# Reading an Interface One Swap at a Time: A Nanobody on a VOC Domain Protein

## The two chains and the site

The target is a VOC domain-containing protein from Actinomycetota: MKLQHVTVPIPHDGGDAARAFYGGLLGLEERDVLPALDPSRFIWFRVGGERELHLMLTDEPPPERPHFCLVTETLEEHAALRARLEGSGVATRDGTQLVGRLRFTCRDPFGNLIELAHLLD

The binder is a nanobody, and this is the working design at the outset: EVQLVESGGGLVRAGGSLRLSCAASLRGVTFSNAVFGWFRQDPGKEREFVAAIIVSKGSTSYPDSVKGRFTISKDNARNAVYLQMNNLKPEDTAVYYCAVYVINRKENTISQYWGQGTQVTVSS

Modelled complex:
């Protein structure tokens, strides 16, 4: 089996901030929500191939410790991404150094925890 | 050892243009293996991202506040990056810093180096 998507909560009025963060800073491509779903309740981003990140507009707060990880194709992209985030006022924190992985964490504007990594060969 | 020297700052009226330069001395580092960025900072405020370029790919990125007005570029022969700033506004007034992110693939580390900055003042 494969992971196809993850869903995270954002506030009902969070759509513009979400697009600025996930589309603008992270560079994710937004896609249309499937026709059977109410587009006022969801924002979807493509995350490599057929995988997706789903934002659900809801009153539920973001979890504190549960998170997802997004990876870059190159070390250069990883460095450039960190530069954009930090220079846009997004706090980043180095993760524990792991063999085969260079990584840091940040939070989206609503508090969702995100790991950003480059996987080493 | 990495050293960065910014130049090209100055006083300009709103609507005008400036071009900033960042000359890099990259001892032991190939220019094409670097990521360069421009940042700006007003006194008492946090530093703001302005532009970045991945030298090997030529890929660039900008925040919405400057997109369409500012362009980062590189010159491999001179080990330099530039920031072309058009249609300047008073809110663009800041000290502008060049930064380089040097990738060490043996150590799997990224080291960051900064220039001393150049003042840009946009008068109304």
């Amino acid at each position: 089996m494969k992971l196809q998507h993850v869903t995270v909560p954002i506030p009902h009025d969070g759509g513009d901030a979400a697009r600025a963060f996930y589309g603008g800073l992270l560079g994710l491509e937004e896609r249309d929500v499937l026709p059977a779903l109410d587009p006022s309740r969801f924002i979807w981003f493509r995350v490599g191939g057929e995988r997706e990140l789903h934002l659900m507009l809801t009153d539920e707060p973001p979890p504190e410790r549960p998170h997802f990880c997004l990876v870059t194709e190159t070390l250069e992209e990883h460095a450039a991404l960190r530069a954009r985030l930090e220079g846009s006022g997004v706090a980043t924190r180095d993760g524990t150094q792991l063999v085969g992985r260079l990584r840091f964490t940040c939070r989206d504007p609503f508090g969702n925890l995100i790991e950003l990594a480059h996987l080493l060969d | 050892e990495v050293q960065l020297v910014e130049s090209g700052g100055g006083l300009v009226r709103a609507g005008g243009s400036l071009r900033l330069s960042c000359a890099a001395s990259l001892r032991g580092v190939t220019f094409s293996n670097a990521v360069f960025g421009w940042f700006r900072q007003d006194p008492g405020k946090e530093r703001e991202f302005v532009a970045a370029i991945i030298v090997s790919k030529g890929s660039t990125s900008y925040p919405d506040s400057v997109k369409g007005r500012f362009t980062i570029s590189k010159d491999n022969a001179r080990n330099a990056v530039y920031l072309q700033m058009n249609n300047l506004k008073p809110e663009d007034t800041a000290v502008y810093y060049c930064a380089v992110y040097v990738i060490n693939r043996k150590e799997n580390t990224i080291s960051q180096y900064w220039g001393q900055g150049t003042q840009v003042t946009v008068s109304s």

Residues are numbered straight along each chain as shown, not by an antibody scheme. Both the structures and the verdicts here are computed; no experiment stands behind them.

The site centers on a target helix running from L75 to S88. It mixes acids (E76, E77, E86), a base (R84) and small or greasy residues (L75, A79, A80, A83). Beside it lie strand and loop residues, including G100, R101, L102, H118 and L120. The nanobody can reach out with three loops, CDR1, CDR2 and CDR3. As you read, weigh charge, size and greasiness, and guess before you read on.

## Across the three loops

Start in CDR3. Tag the I103K variant: better, worse or a tie? Worse, by prediction. The swap replaces a greasy, branched side chain with a long, positively charged one. The model cannot place either residue reliably against the target, so the contacts don't explain the drop. The working design keeps I103.

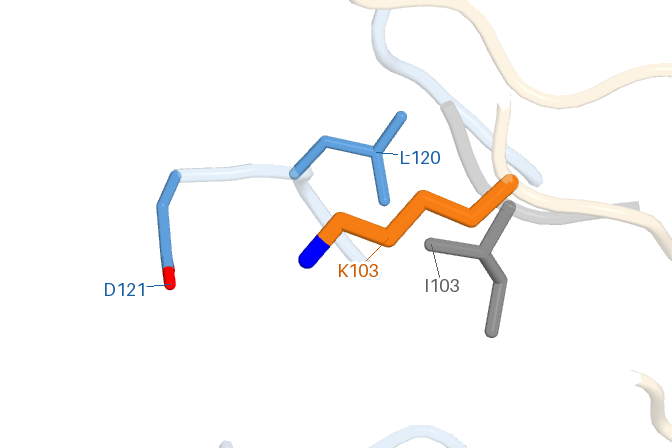
Close-up of I103K near target residues L120 and D121, with the old side chain gray, the new one orange and the target's residues blue. Dashes in these pictures mark polar contacts in a single prediction; some don't hold up in repeat predictions, and the text doesn't count them.

Now CDR2. Which way does predicted binding move with I54N? Downward. Isoleucine offers only greasy surface, while asparagine is smaller and polar. Losing that greasy surface may be what hurts, but this is an inference from chemistry alone, since neither side chain has a trustworthy position. I54 stays.

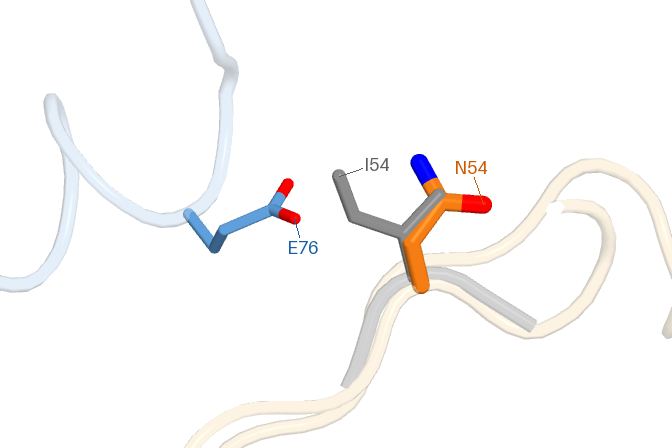
Close-up of I54N, with target residue E76 drawn.

On to CDR1. Does V35Y leave the predicted affinity intact? No, it drops. Valine is compact; tyrosine is much larger, with an aromatic ring and a hydroxyl. The extra bulk may fit poorly here, though the model is unsure of the pose both before and after, and no contact can confirm it. V35 stays.

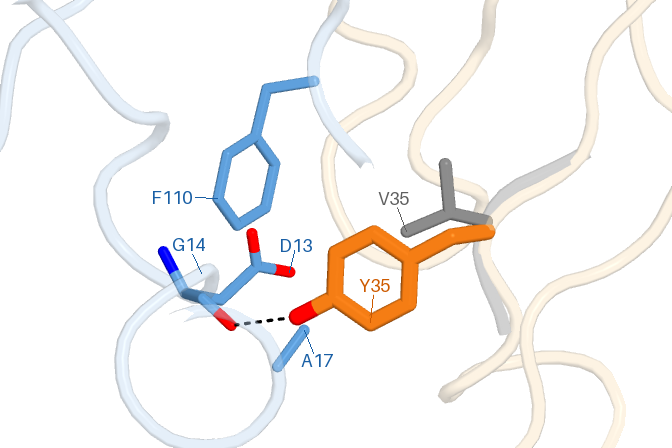
Close-up of V35Y, with target residues D13, G14, A17 and F110 drawn.

Back in CDR3, can the Y101L variant out-bind the working design? No, it is predicted to fall short. Leucine is still greasy, but it lacks tyrosine's ring and hydroxyl. One or both may matter at this position. Without a dependable placement for either residue, the contacts cannot say which. Y101 stays.

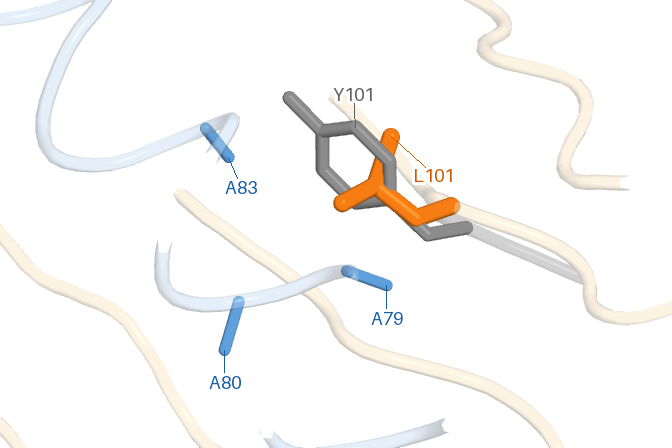
Close-up of Y101L, with target residues A79, A80 and A83 drawn.

Return to position 35 with a different kind of side chain. How does V35D compare with the working design? It probably underperforms. This time the newcomer is not bulky but negatively charged. A charge in place of a greasy side chain could be costly, especially near a helix that carries acids of its own. That remains a guess, as the modelled pose is again uncertain on both sides of the swap. V35 stays.

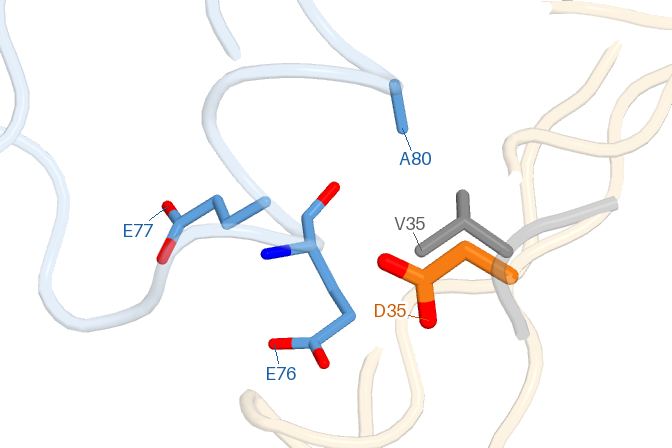
Close-up of V35D, with target residues E76, E77 and A80 drawn.

## Position 61 and the far end of CDR3

Position 61 is in CDR2, where the working design has a small, polar serine. What does S61D do to the predicted strength of the complex? It strengthens it. S61 had no reliably modelled contact. D61 lies against the target's R84 and forms a salt bridge with it. The likely reason is simple: a negative side chain suits a positive partner. S61D is carried forward, so the working design now has D61.

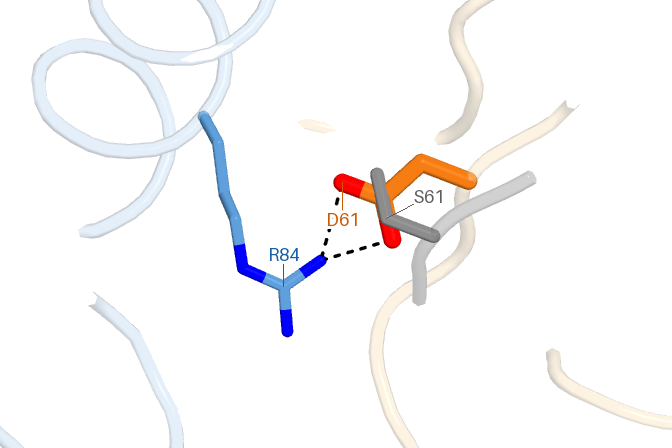
Close-up of S61D, with target residue R84 drawn.

Next, a subtle change in CDR3. Tag the I110V variant: better, worse or a tie? Worse, the model predicts. I110 sits against the target's A79 and L102. V110 leaves both and touches L75 instead. Valine is just as greasy but slightly smaller, so it probably fills this greasy spot less well. I110 stays.

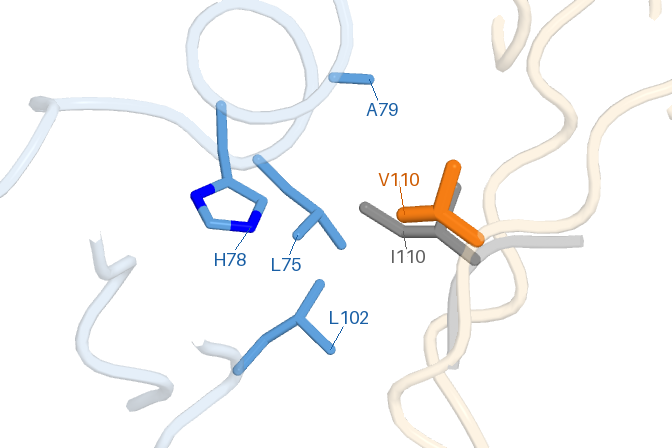
Close-up of I110V, with target residues L75, H78, A79 and L102 drawn.

Two positions earlier in CDR3 is a polar asparagine. Which way does predicted binding move with N108L? Upward. N108 meets only L120 on the target. L108 keeps that neighbor and also reaches L75, G100, R101 and L102. Several of these are greasy, so a greasy side chain probably suits the spot better than a polar one. N108L is carried forward, joining D61 in the working design.

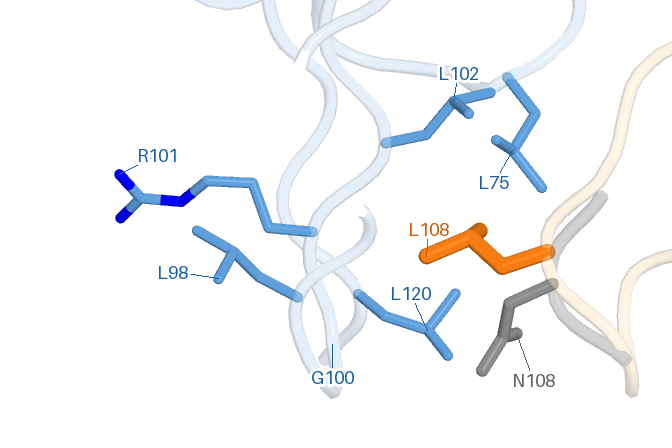
Close-up of N108L, with target residues L75, L98, G100, R101, L102 and L120 drawn.

## Along CDR1

Does N33S leave the predicted affinity intact? Yes, it is about the same. N33 makes no lasting contact with the target, and the smaller S33 manages only a marginal one, with E76. With so little at stake on either side of the swap, a flat result is unsurprising. The working design keeps N33.

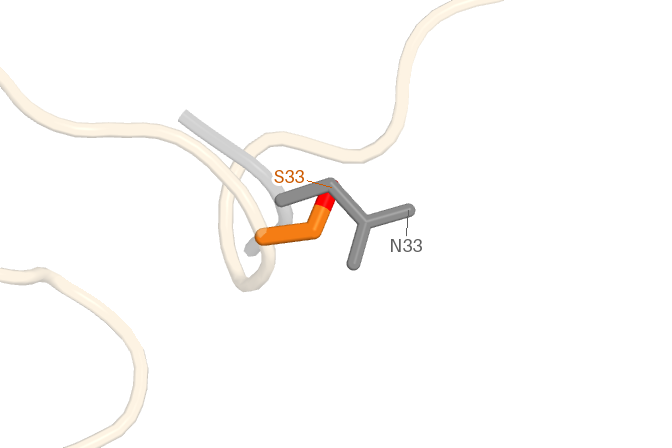
Close-up of N33S, with no target residue near enough to be drawn.

Can the V29I variant out-bind the working design? No, it is predicted to tie. Isoleucine is a slightly larger version of valine, equally greasy. Neither one holds a lasting contact with the target, so the added bulk probably has nothing there to press against. V29 stays.

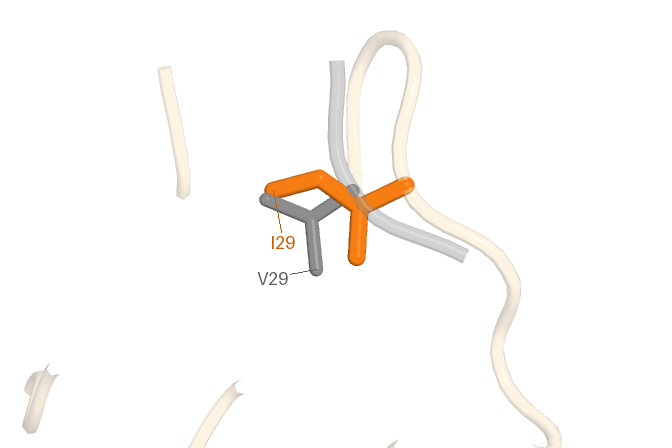
Close-up of V29I, with no target residue near enough to be drawn.

## The middle of CDR3

How does R105Y compare with the working design? It probably underperforms. R105 rests against the target's L75 and forms a salt bridge with E76. Y105 still touches both residues, and it makes a hydrogen bond to E76. What goes missing is the positive charge. Beside an acid, a hydrogen bond from a neutral side chain is probably a weaker substitute for a full charge pair. R105 stays.

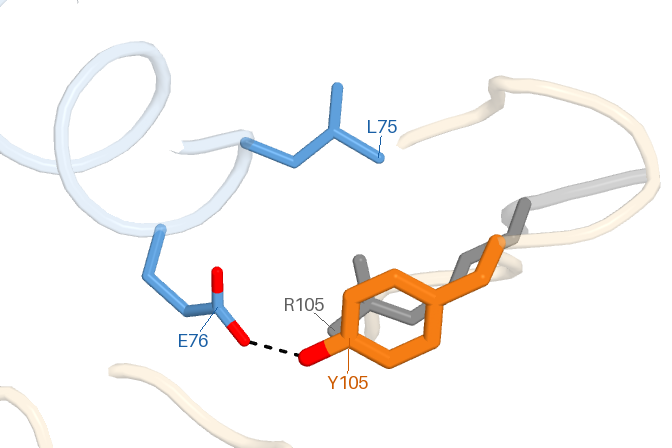
Close-up of R105Y, with target residues L75 and E76 drawn.

Position 103 comes up again, now with a smaller, polar side chain. What does I103T do to the predicted strength of the complex? It strengthens it. I103 lies against the target's L75 and E76. T103 keeps both neighbors and adds a hydrogen bond to E76, while the binder's I110 gains a contact with L75. The hydrogen bond is a tempting explanation, but threonine is also smaller than isoleucine, and this swap alone cannot separate the two effects. I103T is carried forward, alongside D61 and L108.

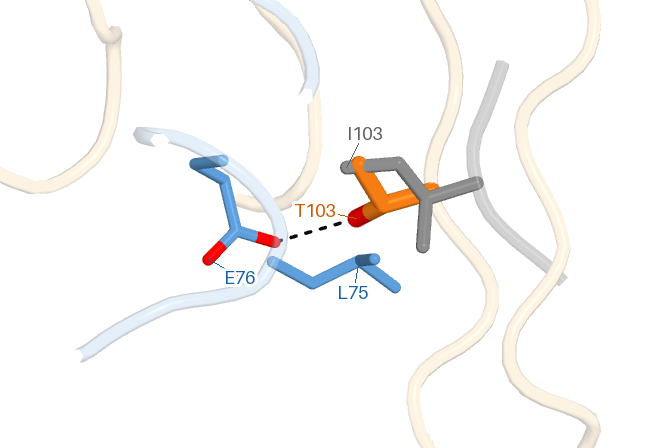
Close-up of I103T, with target residues L75 and E76 drawn.

Tag the E107L variant: better, worse or a tie? A tie, by prediction. This is a drastic change in character, from a negative charge to a greasy side chain. Yet neither E107 nor L107 has a lasting contact with the target, which probably explains why the change hardly registers. E107 stays.

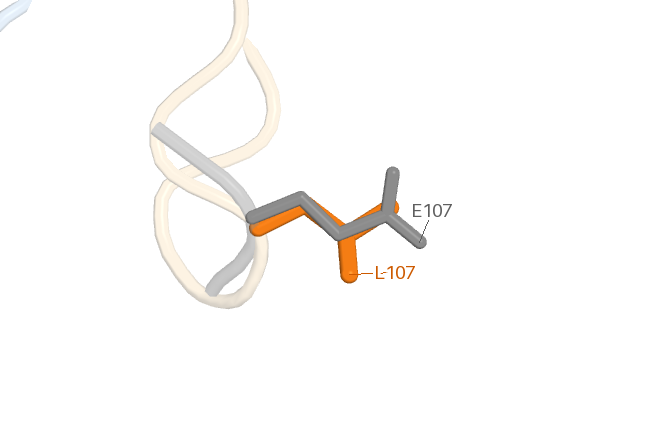
Close-up of E107L, with no target residue near enough to be drawn.

Position 108 now holds leucine. Would a larger, aromatic side chain do more? Which way does predicted binding move with L108F? Downward. L108 touches L75, G100, R101 and L120. F108 loses L75 but picks up L102, H118 and L119, so it meets more of the target and still ranks lower. A longer set of neighbors is no guarantee of a better fit; the bulkier ring probably sits less comfortably here than leucine. L108 stays.

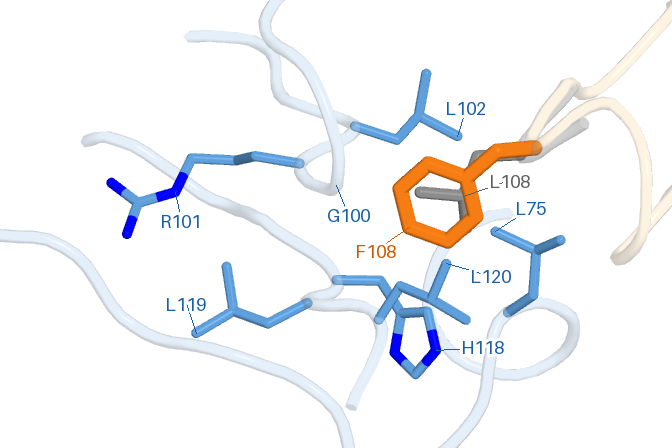
Close-up of L108F, with target residues L75, G100, R101, L102, H118, L119 and L120 drawn.

## Charges in CDR2

Does D61R leave the predicted affinity intact? No, it drops a long way. D61 is paired with the target's R84 in a salt bridge. R61 puts a positive charge where the negative one was, and the model can no longer place the residue with any assurance. Like charges repel, so a clash of charge with R84 is the likely reason. D61 stays.

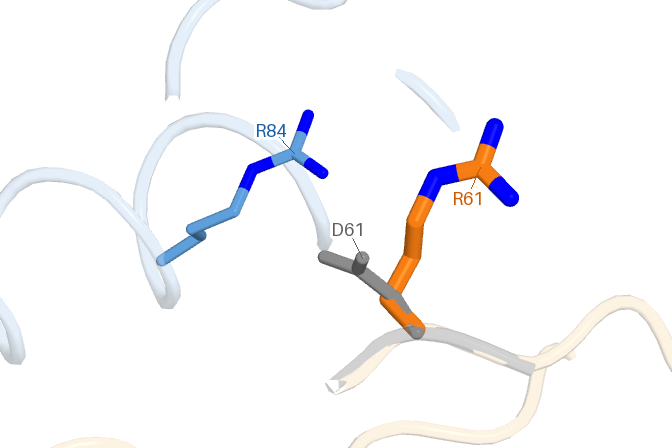
Close-up of D61R, with target residue R84 drawn.

Elsewhere in the same loop, can the K57I variant out-bind the working design? No, it is predicted to fall far short. K57 forms a salt bridge with the target's E77. I57 has no charge to offer and keeps no lasting contact. Losing the partner for that acid probably accounts for the large drop. K57 stays.

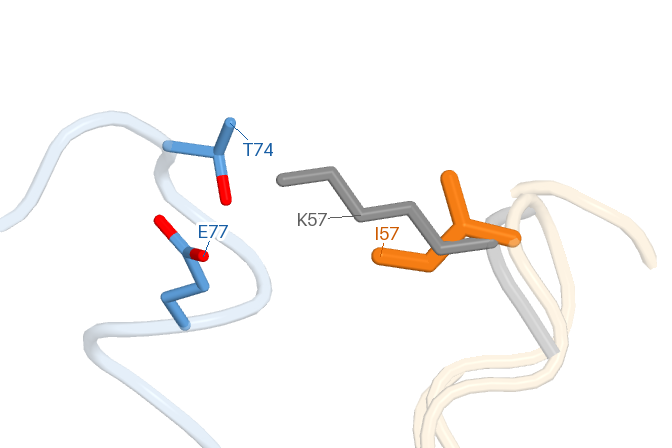
Close-up of K57I, with target residues T74 and E77 drawn.

## Beside E76

How does T103V compare with the working design? It probably matches it. Valine is close to threonine in size and shape but cannot make the side-chain hydrogen bond. V103 duly keeps L75 and E76 as neighbors and loses the bond to E76. Since the prediction stays level, that bond probably adds little, and the modest size shared by both side chains may matter more. T103 stays.

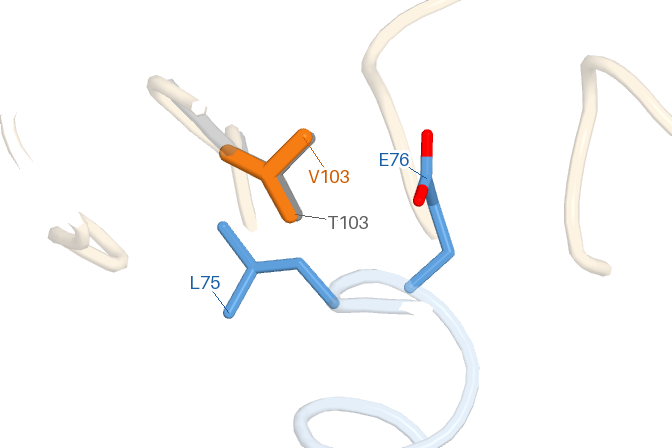
Close-up of T103V, with target residues L75 and E76 drawn.

What does R105M do to the predicted strength of the complex? It weakens it greatly. R105 holds a salt bridge with the target's E76. Methionine is long and flexible too, but uncharged, and the model finds no dependable position for it. As with tyrosine here, the missing positive charge is the likely culprit. R105 stays.

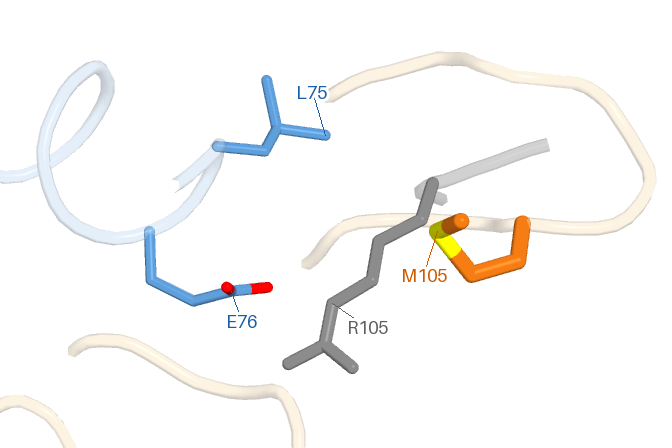
Close-up of R105M, with target residues L75 and E76 drawn.

## The assembled interface

The best design overall is therefore the starting nanobody with S61D, N108L and I103T: EVQLVESGGGLVRAGGSLRLSCAASLRGVTFSNAVFGWFRQDPGKEREFVAAIIVSKGSTDYPDSVKGRFTISKDNARNAVYLQMNNLKPEDTAVYYCAVYVTNRKELTISQYWGQGTQVTVSS

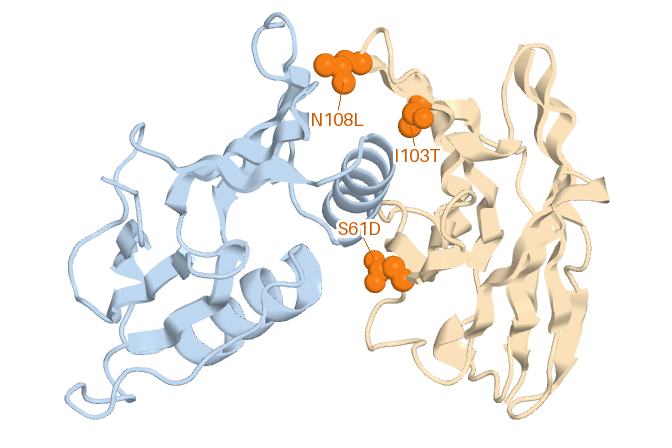
The whole final complex, with the target pale blue, the binder pale orange and the side chains that differ from the start shown as orange spheres.

It is predicted to be far better than the start, and its modelled interface earns moderate confidence. Besides the contacts already met, the binder's V35 touches E76 and A80 on the target, I54 touches E76, E77 and A80, and Y101 touches A83. Two framework residues join in: F39 meets A83 and G87, while F49 meets R84 and G87 and forms a backbone-to-backbone hydrogen bond with G87.

## What this target wants from a binder

The predictions favor matching charges along the helix. Binder positions 57 and 105 want positive side chains, facing E77 and E76: K57I and R105M both cost a great deal, and R105Y fell short even with a hydrogen bond. Position 61 wants a negative side chain facing R84, where aspartate beat serine and arginine was far worse.

Between and beside those charges, the predictions favor greasy side chains of the right size. Position 108 suits leucine better than polar asparagine or bulky phenylalanine, and position 110 suits isoleucine better than valine. Position 103 accepts threonine or valine equally, with isoleucine and lysine ranking lower in the designs where they were tried.

V35, I54 and Y101 each outranked their tested replacements, and the final model places all three on the helix. Those comparisons came before the pose was clear, so the reasons stay tentative. Positions 29, 33 and 107 tolerated their swaps and look like poor places to seek gains.

What to avoid, then, is a positive charge facing R84, the loss of a positive charge facing E76 or E77, and the assumption that a larger side chain with more neighbors will always be predicted to bind better.